Side-chain substitutions in a nanobody designed against an Fe-S metabolism associated domain-containing protein

A largely helical surface that mixes aromatic and aliphatic side chains with many acidic ones poses a chemical problem: a binder must cover the nonpolar groups without stranding the neighbouring charges away from water or a polar partner. The site studied here, on an Fe-S metabolism associated domain-containing protein from Pseudomonadota, was of this kind. All structures were generated by a model, and all effects on binding were predicted from those structures rather than measured.

The target sequence was: METFSIDYPRVVETFEFLQDWDARYHFITELGEKLENYPDEERIDLYLVPECMSTVYIRAIRGSGGFFTFRGDCDTSTVKGVVAILLAMFNGKTAQEIEEFDADAEFEKLGLFEHLSPSRHVGVYAMVQRVKRQVSAIELTQD

The binder, a 113-residue nanobody, started as: DVQLQASGGGSVQAGGSLRLSCVASQNIEDFIVMGWYRQVPGSQRERVALILSKSTVYAGSVEGRFTISRDNAKNSIYLQMNNLKPEDSAVYYCRALLDSSYWGQGTQVTVSS

The two are predicted to dock like this:
Amino acid sequence: METFSIDYPRVVETFEFLQDWDARYHFITELGEKLENYPDEERIDLYLVPECMSTVYIRAIRGSGGFFTFRGDCDTSTVKGVVAILLAMFNGKTAQEIEEFDADAEFEKLGLFEHLSPSRHVGVYAMVQRVKRQVSAIELTQD
Amino acid sequence: DVQLQASGGGSVQAGGSLRLSCVASQNIEDFIVMGWYRQVPGSQRERVALILSKSTVYAGSVEGRFTISRDNAKNSIYLQMNNLKPEDSAVYYCRALLDSSYWGQGTQVTVSS
């Protein structure tokens, strides 16, 4: 059985392995291609990240034990890879871990903000906030 | 435990060709990235070429002369080195990333003028 899970520590290690931005961009694109297909019925405003220039959807899913997984998609290959990295950062975490996680600091550490336009910085911040808002809303519906 | 065995080094005149091979002890489709590095005495290892699942990346000094390739059936990657120059003389190492980073043993390439 083929698994498509993306492990964030592995992403960090691979960035360090690659070192240059041409190689890193190829890797980012390949990460995006590994995202599972996003369901057409979930391409709705509820899951849209409207601050993004590209069309981005993100949905949080609460699993057993209170650990979250995510679906994500984007209509451009580089940004789809950024979505994949973002989902890897949050995948398998509890709501508290997600709230406490500083994804913006991780993107800065990877050097991604230096290689994104200012409008894409706004989009990344919006994606992080969308994840945290969805998770918080889902947790409020639990007993 | 991952083992990488590099081979194919040797001595050649400038303008000649060599092909390096690196055989992995397990299925190379599982590796995130593989590649070749080289080192001259007194210097750090430098990257020569990388191969990802769909992409290849080359150092500028070898682009157009060297080609990295993969043969999944033989659990191997290769470095075809054409139009060799004396400055290509080095110990060549293969490297792979899976659960951690692994290095193969070096193979010496010597290019005479």

Residues were numbered sequentially along each chain, not by an antibody convention. In the starting model, binder Val33 in CDR1 and Arg95 and Leu97 in CDR3 surrounded target Phe17. CDR2 lay along the target from Ala23 to Glu33, with binder residues 53 to 55 hydrogen bonded to target Glu30, and framework Arg47 formed a salt bridge with target Asp20. Every mutation was made in the binder, and each mutant was built from and compared with the best design so far, called the working design.

The first mutation, V33Y, replaced the CDR1 valine that rested against target Phe17. It was predicted to weaken binding greatly and was discarded. The mutant could not be placed reliably on the target, so its contacts were unknown, but the phenol ring may have needed more room than this position offered.

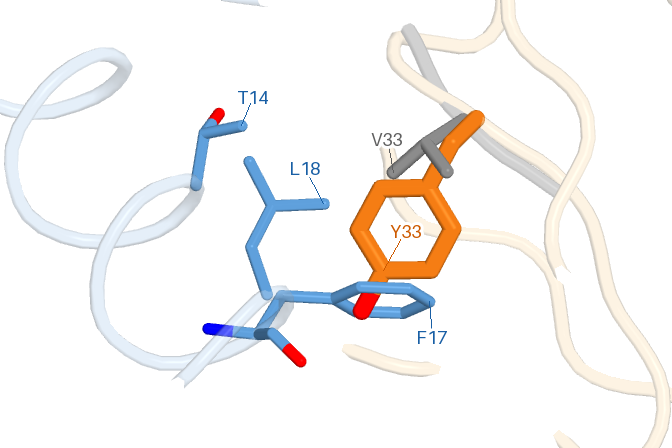
V33Y, laid onto the earlier design's pose near target Thr14, Phe17 and Leu18, with the old side chain in gray, the new one in orange and target residues in blue. Throughout, dashed lines are the polar contacts of just the one model drawn; the text follows the consensus of the predictions, so the two can differ.

V57L lengthened a CDR2 side chain that touched target Ala23. The binder's predicted hold on the target became tighter, and this mutant became the working design. Leu57 kept the contact with Ala23 and also reached target Asp22, suggesting that the extra carbon let it cover surface beyond the reach of valine.

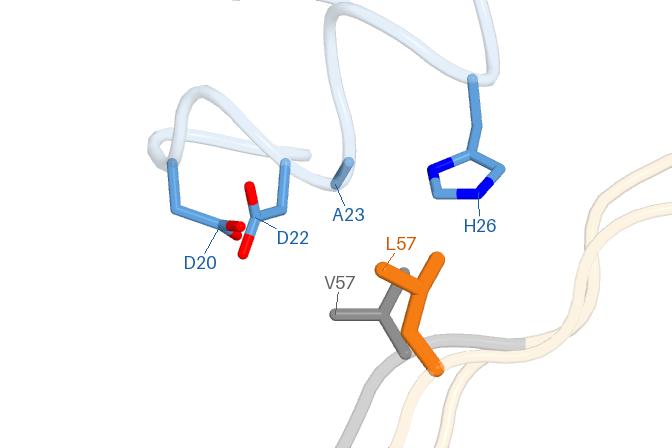
V57L with target Asp20, Asp22, Ala23 and His26.

V33A trimmed the CDR1 valine, which in the working design touched target Phe17 and Leu18, to a methyl side chain. The modelled interaction with the target benefited greatly, and the mutation was kept. Ala33 touched only Phe17, while binder Leu50 gained a contact with target Leu18 and binder Ile32 lost one with target Phe27. The smaller residue probably allowed the nanobody to settle more comfortably against this nonpolar patch.

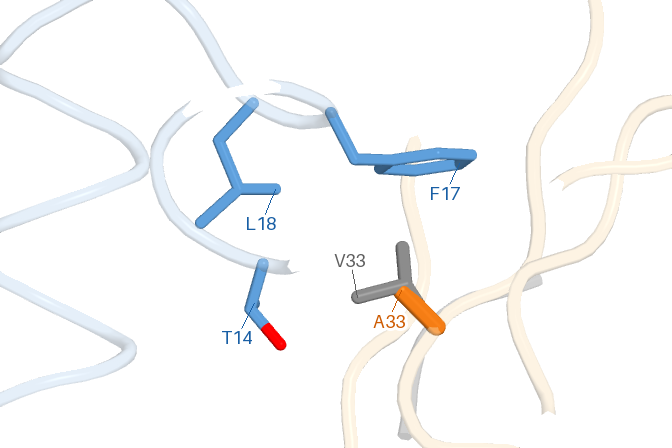
V33A with target Thr14, Phe17 and Leu18.

D30N removed the negative charge from a CDR1 residue that had no persistent contact with the target. According to the model, it likely had no effect on binding, and the working design kept Asp30. Asn30 formed no lasting contact either, which would explain why acid and amide served equally well.

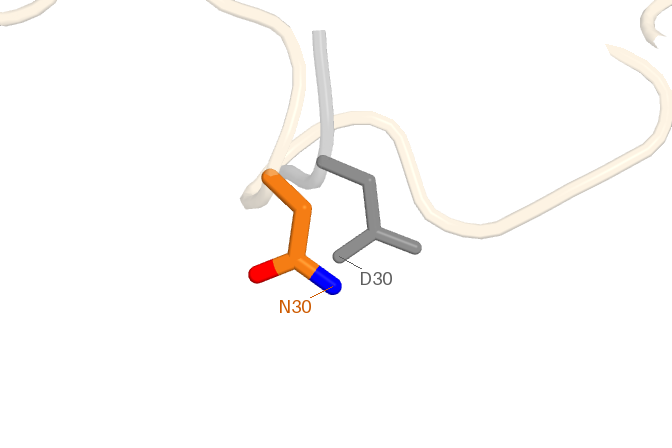
D30N, with no target residue close enough to be drawn.

The next mutant combined L50Y, S55R and L98A. In CDR2, Leu50 had touched target Leu18, and Ser55 had lain against target His26 while hydrogen bonding to Glu30; in CDR3, Leu98 had made a backbone hydrogen bond to target Arg10. The mutant was predicted to be a far poorer binder than the working design and was dropped. No dependable bound arrangement emerged. Tyrosine and arginine could have crowded the CDR2 interface, but the three effects could not be separated.

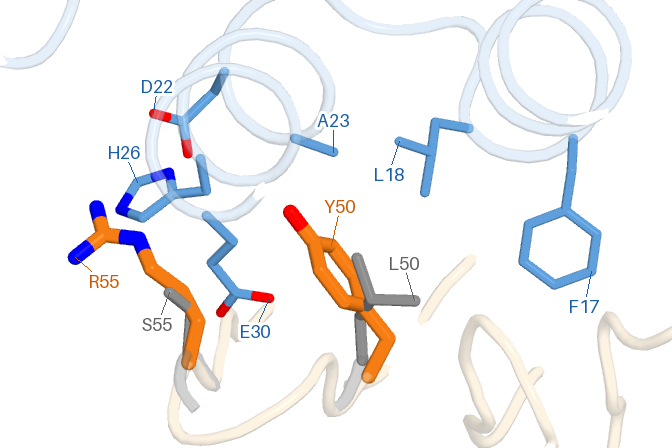
L50Y and S55R, laid onto the earlier design's pose, with target Phe17, Leu18, Asp22, Ala23, His26 and Glu30.

D30N was then combined with A33P and S100R. Binder Asp30 had no regular partner, Ala33 touched target Phe17, and Ser100 in CDR3 only grazed target Glu13. The resulting complex was predicted to be tighter than that of the working design, and all three mutations were carried forward. Pro33 stayed against Phe17, whereas neither Asn30 nor Arg100 engaged the target consistently. Binder Phe31 gained a contact with target Lys34, binder Leu97 gained packing and a backbone hydrogen bond with target Arg10, and binder Ile32 lost its contacts with target Arg10 and Thr14. Proline may have stiffened CDR1 while remaining compact and nonpolar, and a more positive binder may have suited the acidic site, but this mutant isolated neither effect.

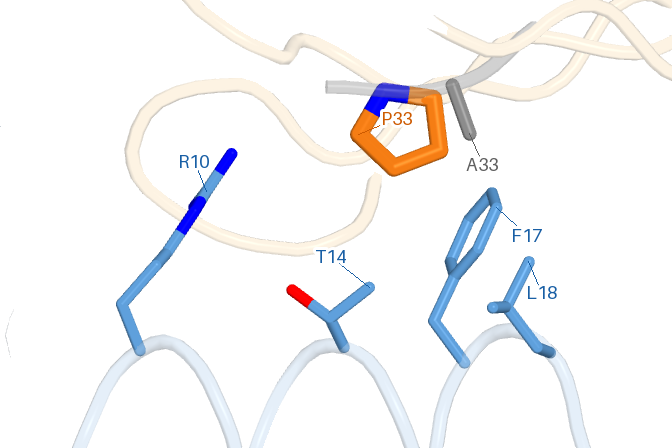
A33P with target Arg10, Thr14, Phe17 and Leu18.

P33S exchanged the proline lying against target Phe17 for a small polar residue. It weakened predicted binding sharply, so Pro33 was retained. The model gave no trustworthy placement for the mutant. Since alanine had served well here without a ring, lost rigidity seemed an incomplete explanation, and the cost of burying a hydroxyl group beside Phe17 probably contributed.

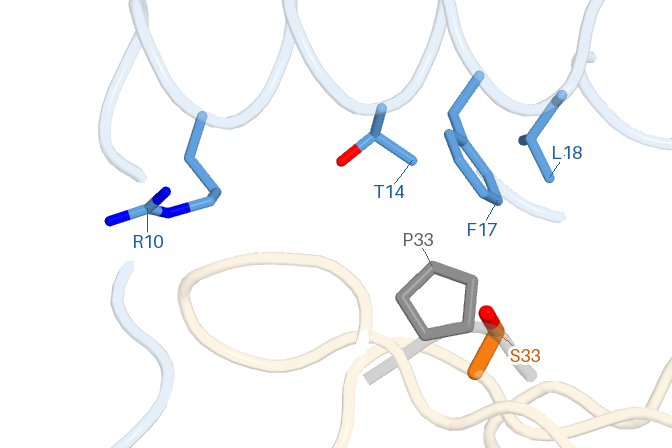
P33S with target Arg10, Thr14, Phe17 and Leu18.

S53N altered a CDR2 serine that hydrogen bonded to target Glu30 through both backbone and side chain. The computed hold on the target was neither tighter nor looser, and the mutation was not adopted. Asn53 kept only the backbone bond, while binder Arg95 gained a hydrogen bond to the backbone of target Phe17. Either the serine hydroxyl contributed little, or the new bond offset its loss.

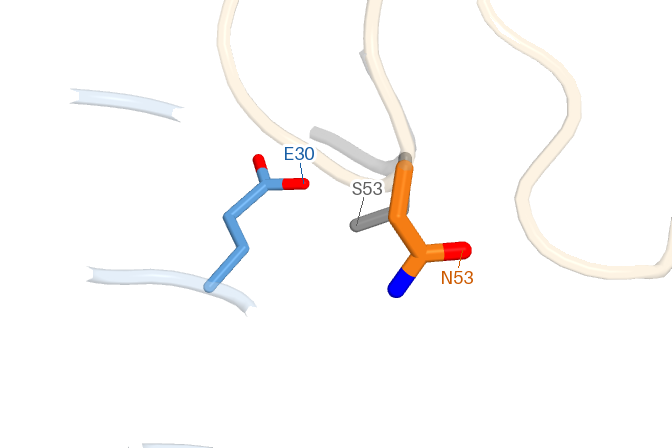
S53N with target Glu30.

P33L put a larger aliphatic side chain in place of the proline beside target Phe17. The predicted interaction suffered severely, and the working design was unchanged. No reliable complex was obtained for inspection. Together with the results for tyrosine, valine and alanine, this suggested that space at position 33 was limited and that hydrophobicity alone was not enough.

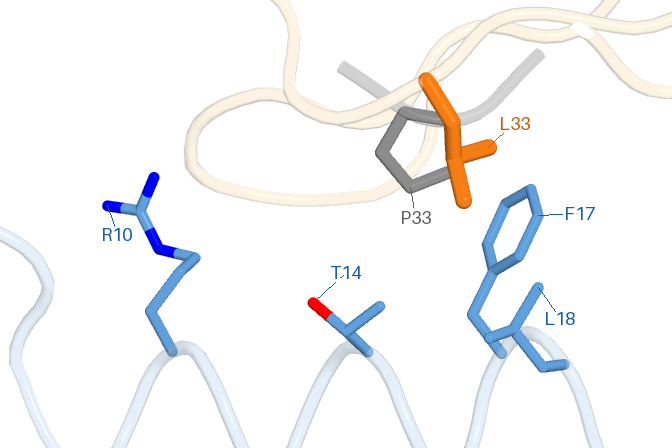
P33L with target Arg10, Thr14, Phe17 and Leu18.

L97V shortened the CDR3 leucine that lay across target Arg10, Glu13, Thr14 and Phe17 and made a backbone hydrogen bond to Arg10. By the model's account, it likely diminished binding greatly, and it was rejected. Val97 retained only the contact with Phe17. Elsewhere, binder Asn30 gained a backbone hydrogen bond to target Arg10, binder Pro33 and Leu50 met target Thr14 and Phe17, respectively, and binder Phe31 lost target Lys34. Valine was apparently too short to span this stretch of helix, and the rearranged contacts did not compensate.

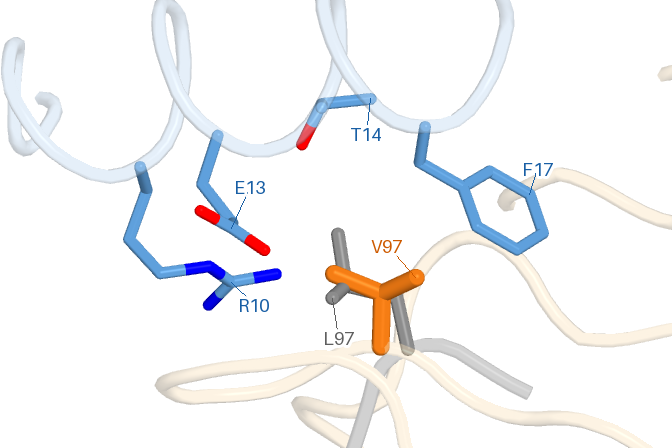
L97V with target Arg10, Glu13, Thr14 and Phe17.

F31Y, L52N and L98W were introduced together. Phe31 in CDR1 had touched target Ile6, Glu30 and Lys34, Leu52 in CDR2 had covered target His26, Phe27 and Glu30, and Leu98 had made its backbone bond to target Arg10. This mutant was expected to be a much poorer binder than the working design and was set aside. Its position on the target was uncertain. Placing a polar amide against target Phe27 was one plausible cause, although either aromatic replacement could also have been responsible.

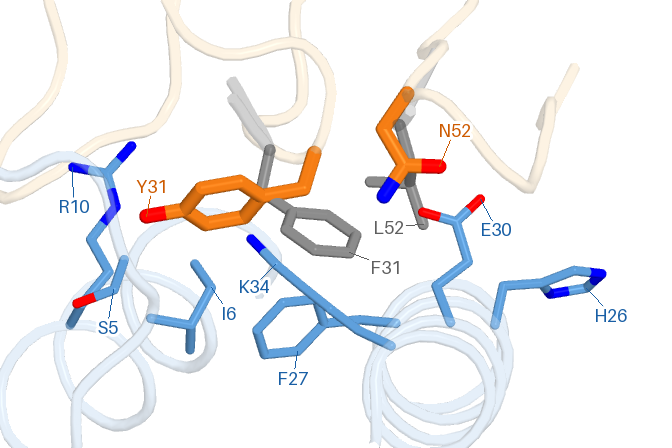
F31Y and L52N, laid onto the earlier design's pose, with target Ser5, Ile6, Arg10, His26, Phe27, Glu30 and Lys34.

R95S, L97W and L98P jointly remodelled CDR3, where Arg95 had rested on target Phe17, Leu97 had spanned target Arg10 to Phe17, and Leu98 had bonded to Arg10 through its backbone. The complex was computed to be far looser than that of the working design, and none of the mutations was kept. Trp97 covered the same residues as leucine and hydrogen bonded to target Thr14, but Ser95 and Pro98 only brushed target Phe17 and Glu13, respectively. The backbone bonds to Arg10 disappeared. Proline's restricted backbone and missing amide hydrogen, serine's short reach and tryptophan's bulk could each have contributed.

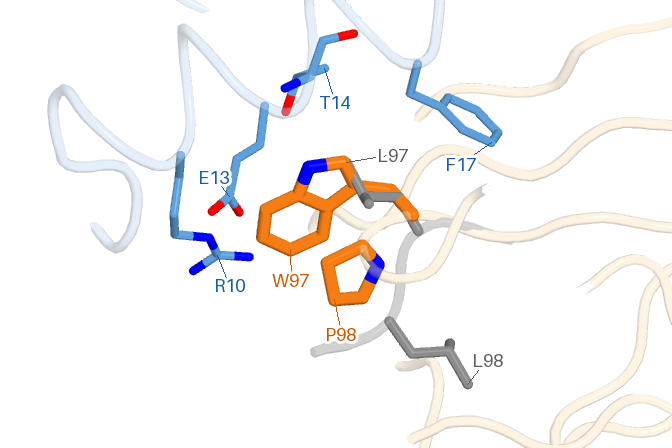
L97W and L98P with target Arg10, Glu13, Thr14 and Phe17.

L50F, S55R and L57T were combined in CDR2. Leu50 had contacted target Leu18, Ser55 had engaged target His26 and Glu30, and Leu57 had lain against target Asp22, Ala23 and His26. The combination was predicted to weaken binding greatly and was discarded. The model did not settle on a bound arrangement. As in the earlier mutant containing S55R, an aromatic residue at position 50 accompanied the arginine, so neither could be blamed alone, and threonine may also have given up the reach of Leu57.

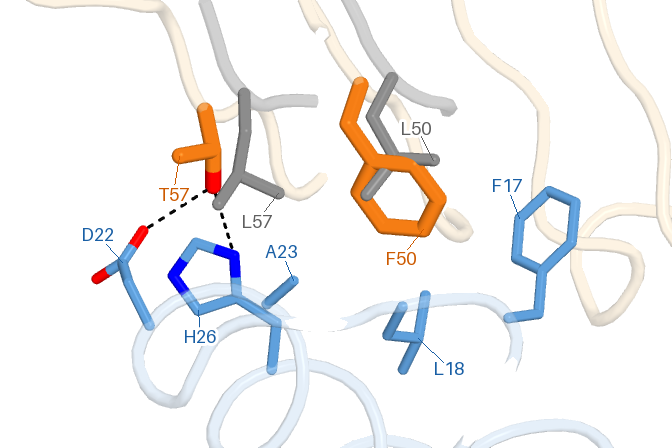
L50F and L57T, laid onto the earlier design's pose, with target Phe17, Leu18, Asp22, Ala23 and His26.

N30D restored the original aspartate in place of a CDR1 asparagine with no stable target contact. The predicted hold on the target was about the same, and Asn30 stayed. Asp30 likewise found no regular partner. The earlier gain from D30N, A33P and S100R therefore probably came from one or both of the latter two.

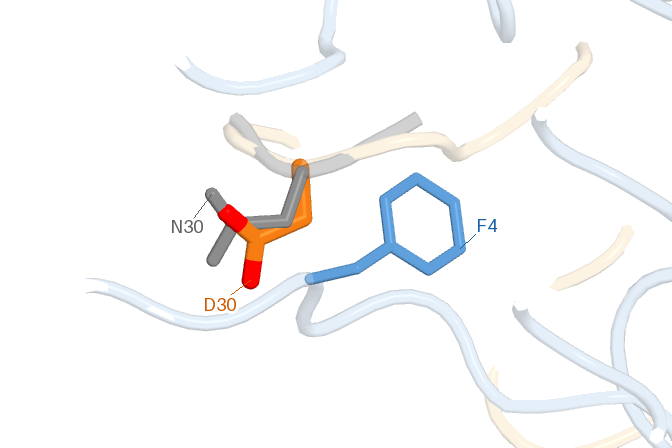
N30D with target Phe4.

L97D substituted a carboxylate for the leucine that covered target Arg10, Glu13, Thr14 and Phe17. The modelled interaction suffered, and Leu97 was retained. Asp97 formed a salt bridge with Arg10, hydrogen bonded to Thr14 and still touched Thr14 and Phe17. However, binder residues 97 and 98 lost their backbone bonds to Arg10, and binder Phe31 lost target Lys34. The new polar contacts may explain why the loss was smaller than with valine, but they apparently could not repay the lost interactions and the cost of placing a charge beside Phe17.

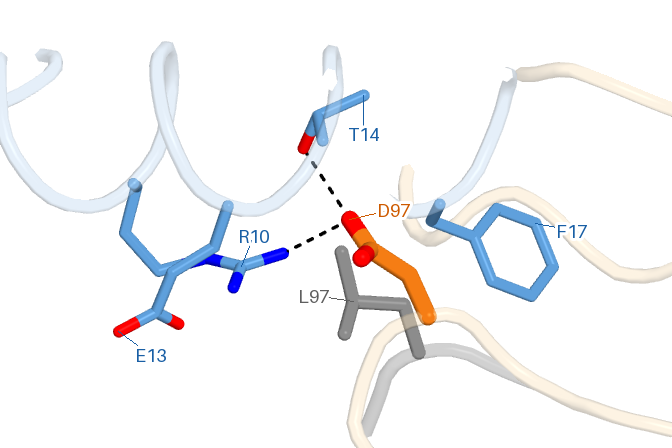
L97D with target Arg10, Glu13, Thr14 and Phe17.

The best design overall carried D30N, V33P, V57L and S100R relative to the start. It was predicted to bind far better than the starting nanobody, and its interface was modelled with confidence.

Its sequence was: DVQLQASGGGSVQAGGSLRLSCVASQNIENFIPMGWYRQVPGSQRERVALILSKSTLYAGSVEGRFTISRDNAKNSIYLQMNNLKPEDSAVYYCRALLDRSYWGQGTQVTVSS

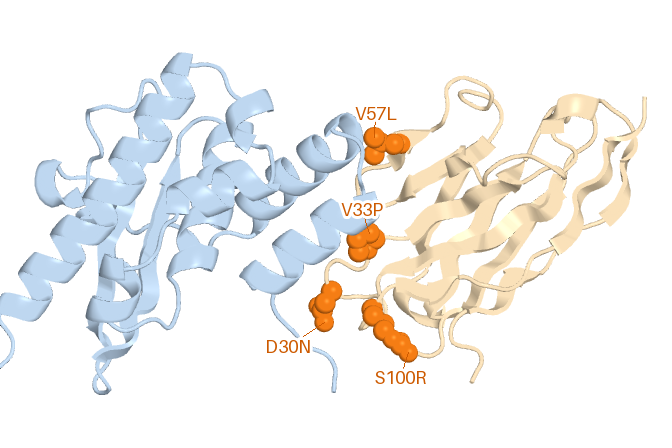
The whole final complex, with the target in pale blue, the binder in pale orange and the side chains that differ from the start as orange spheres.

Taken together, the predictions favoured closely fitted nonpolar side chains around target Phe17 and Leu18. Binder position 33 did best with a compact nonpolar residue, alanine or proline, and position 97 with leucine, which reached from target Arg10 to Phe17. Along target Asp22 to His26, position 57 favoured leucine over valine. Binder Phe31, Leu50, Leu52 and Arg95 supplied further packing, although they were changed only in combinations. The polar contacts came from the CDR3 backbone at target Arg10, binder residues 53 to 55 at target Glu30, and the untested salt bridges from binder Arg47 and Lys54 to target Asp20 and Glu33. Binder position 30 accepted aspartate or asparagine, and position 53 serine or asparagine. The predictions argued against bulk or a hydroxyl at position 33, a shorter or acidic residue at position 97, and, in the combinations tried, replacing several established contact residues at once.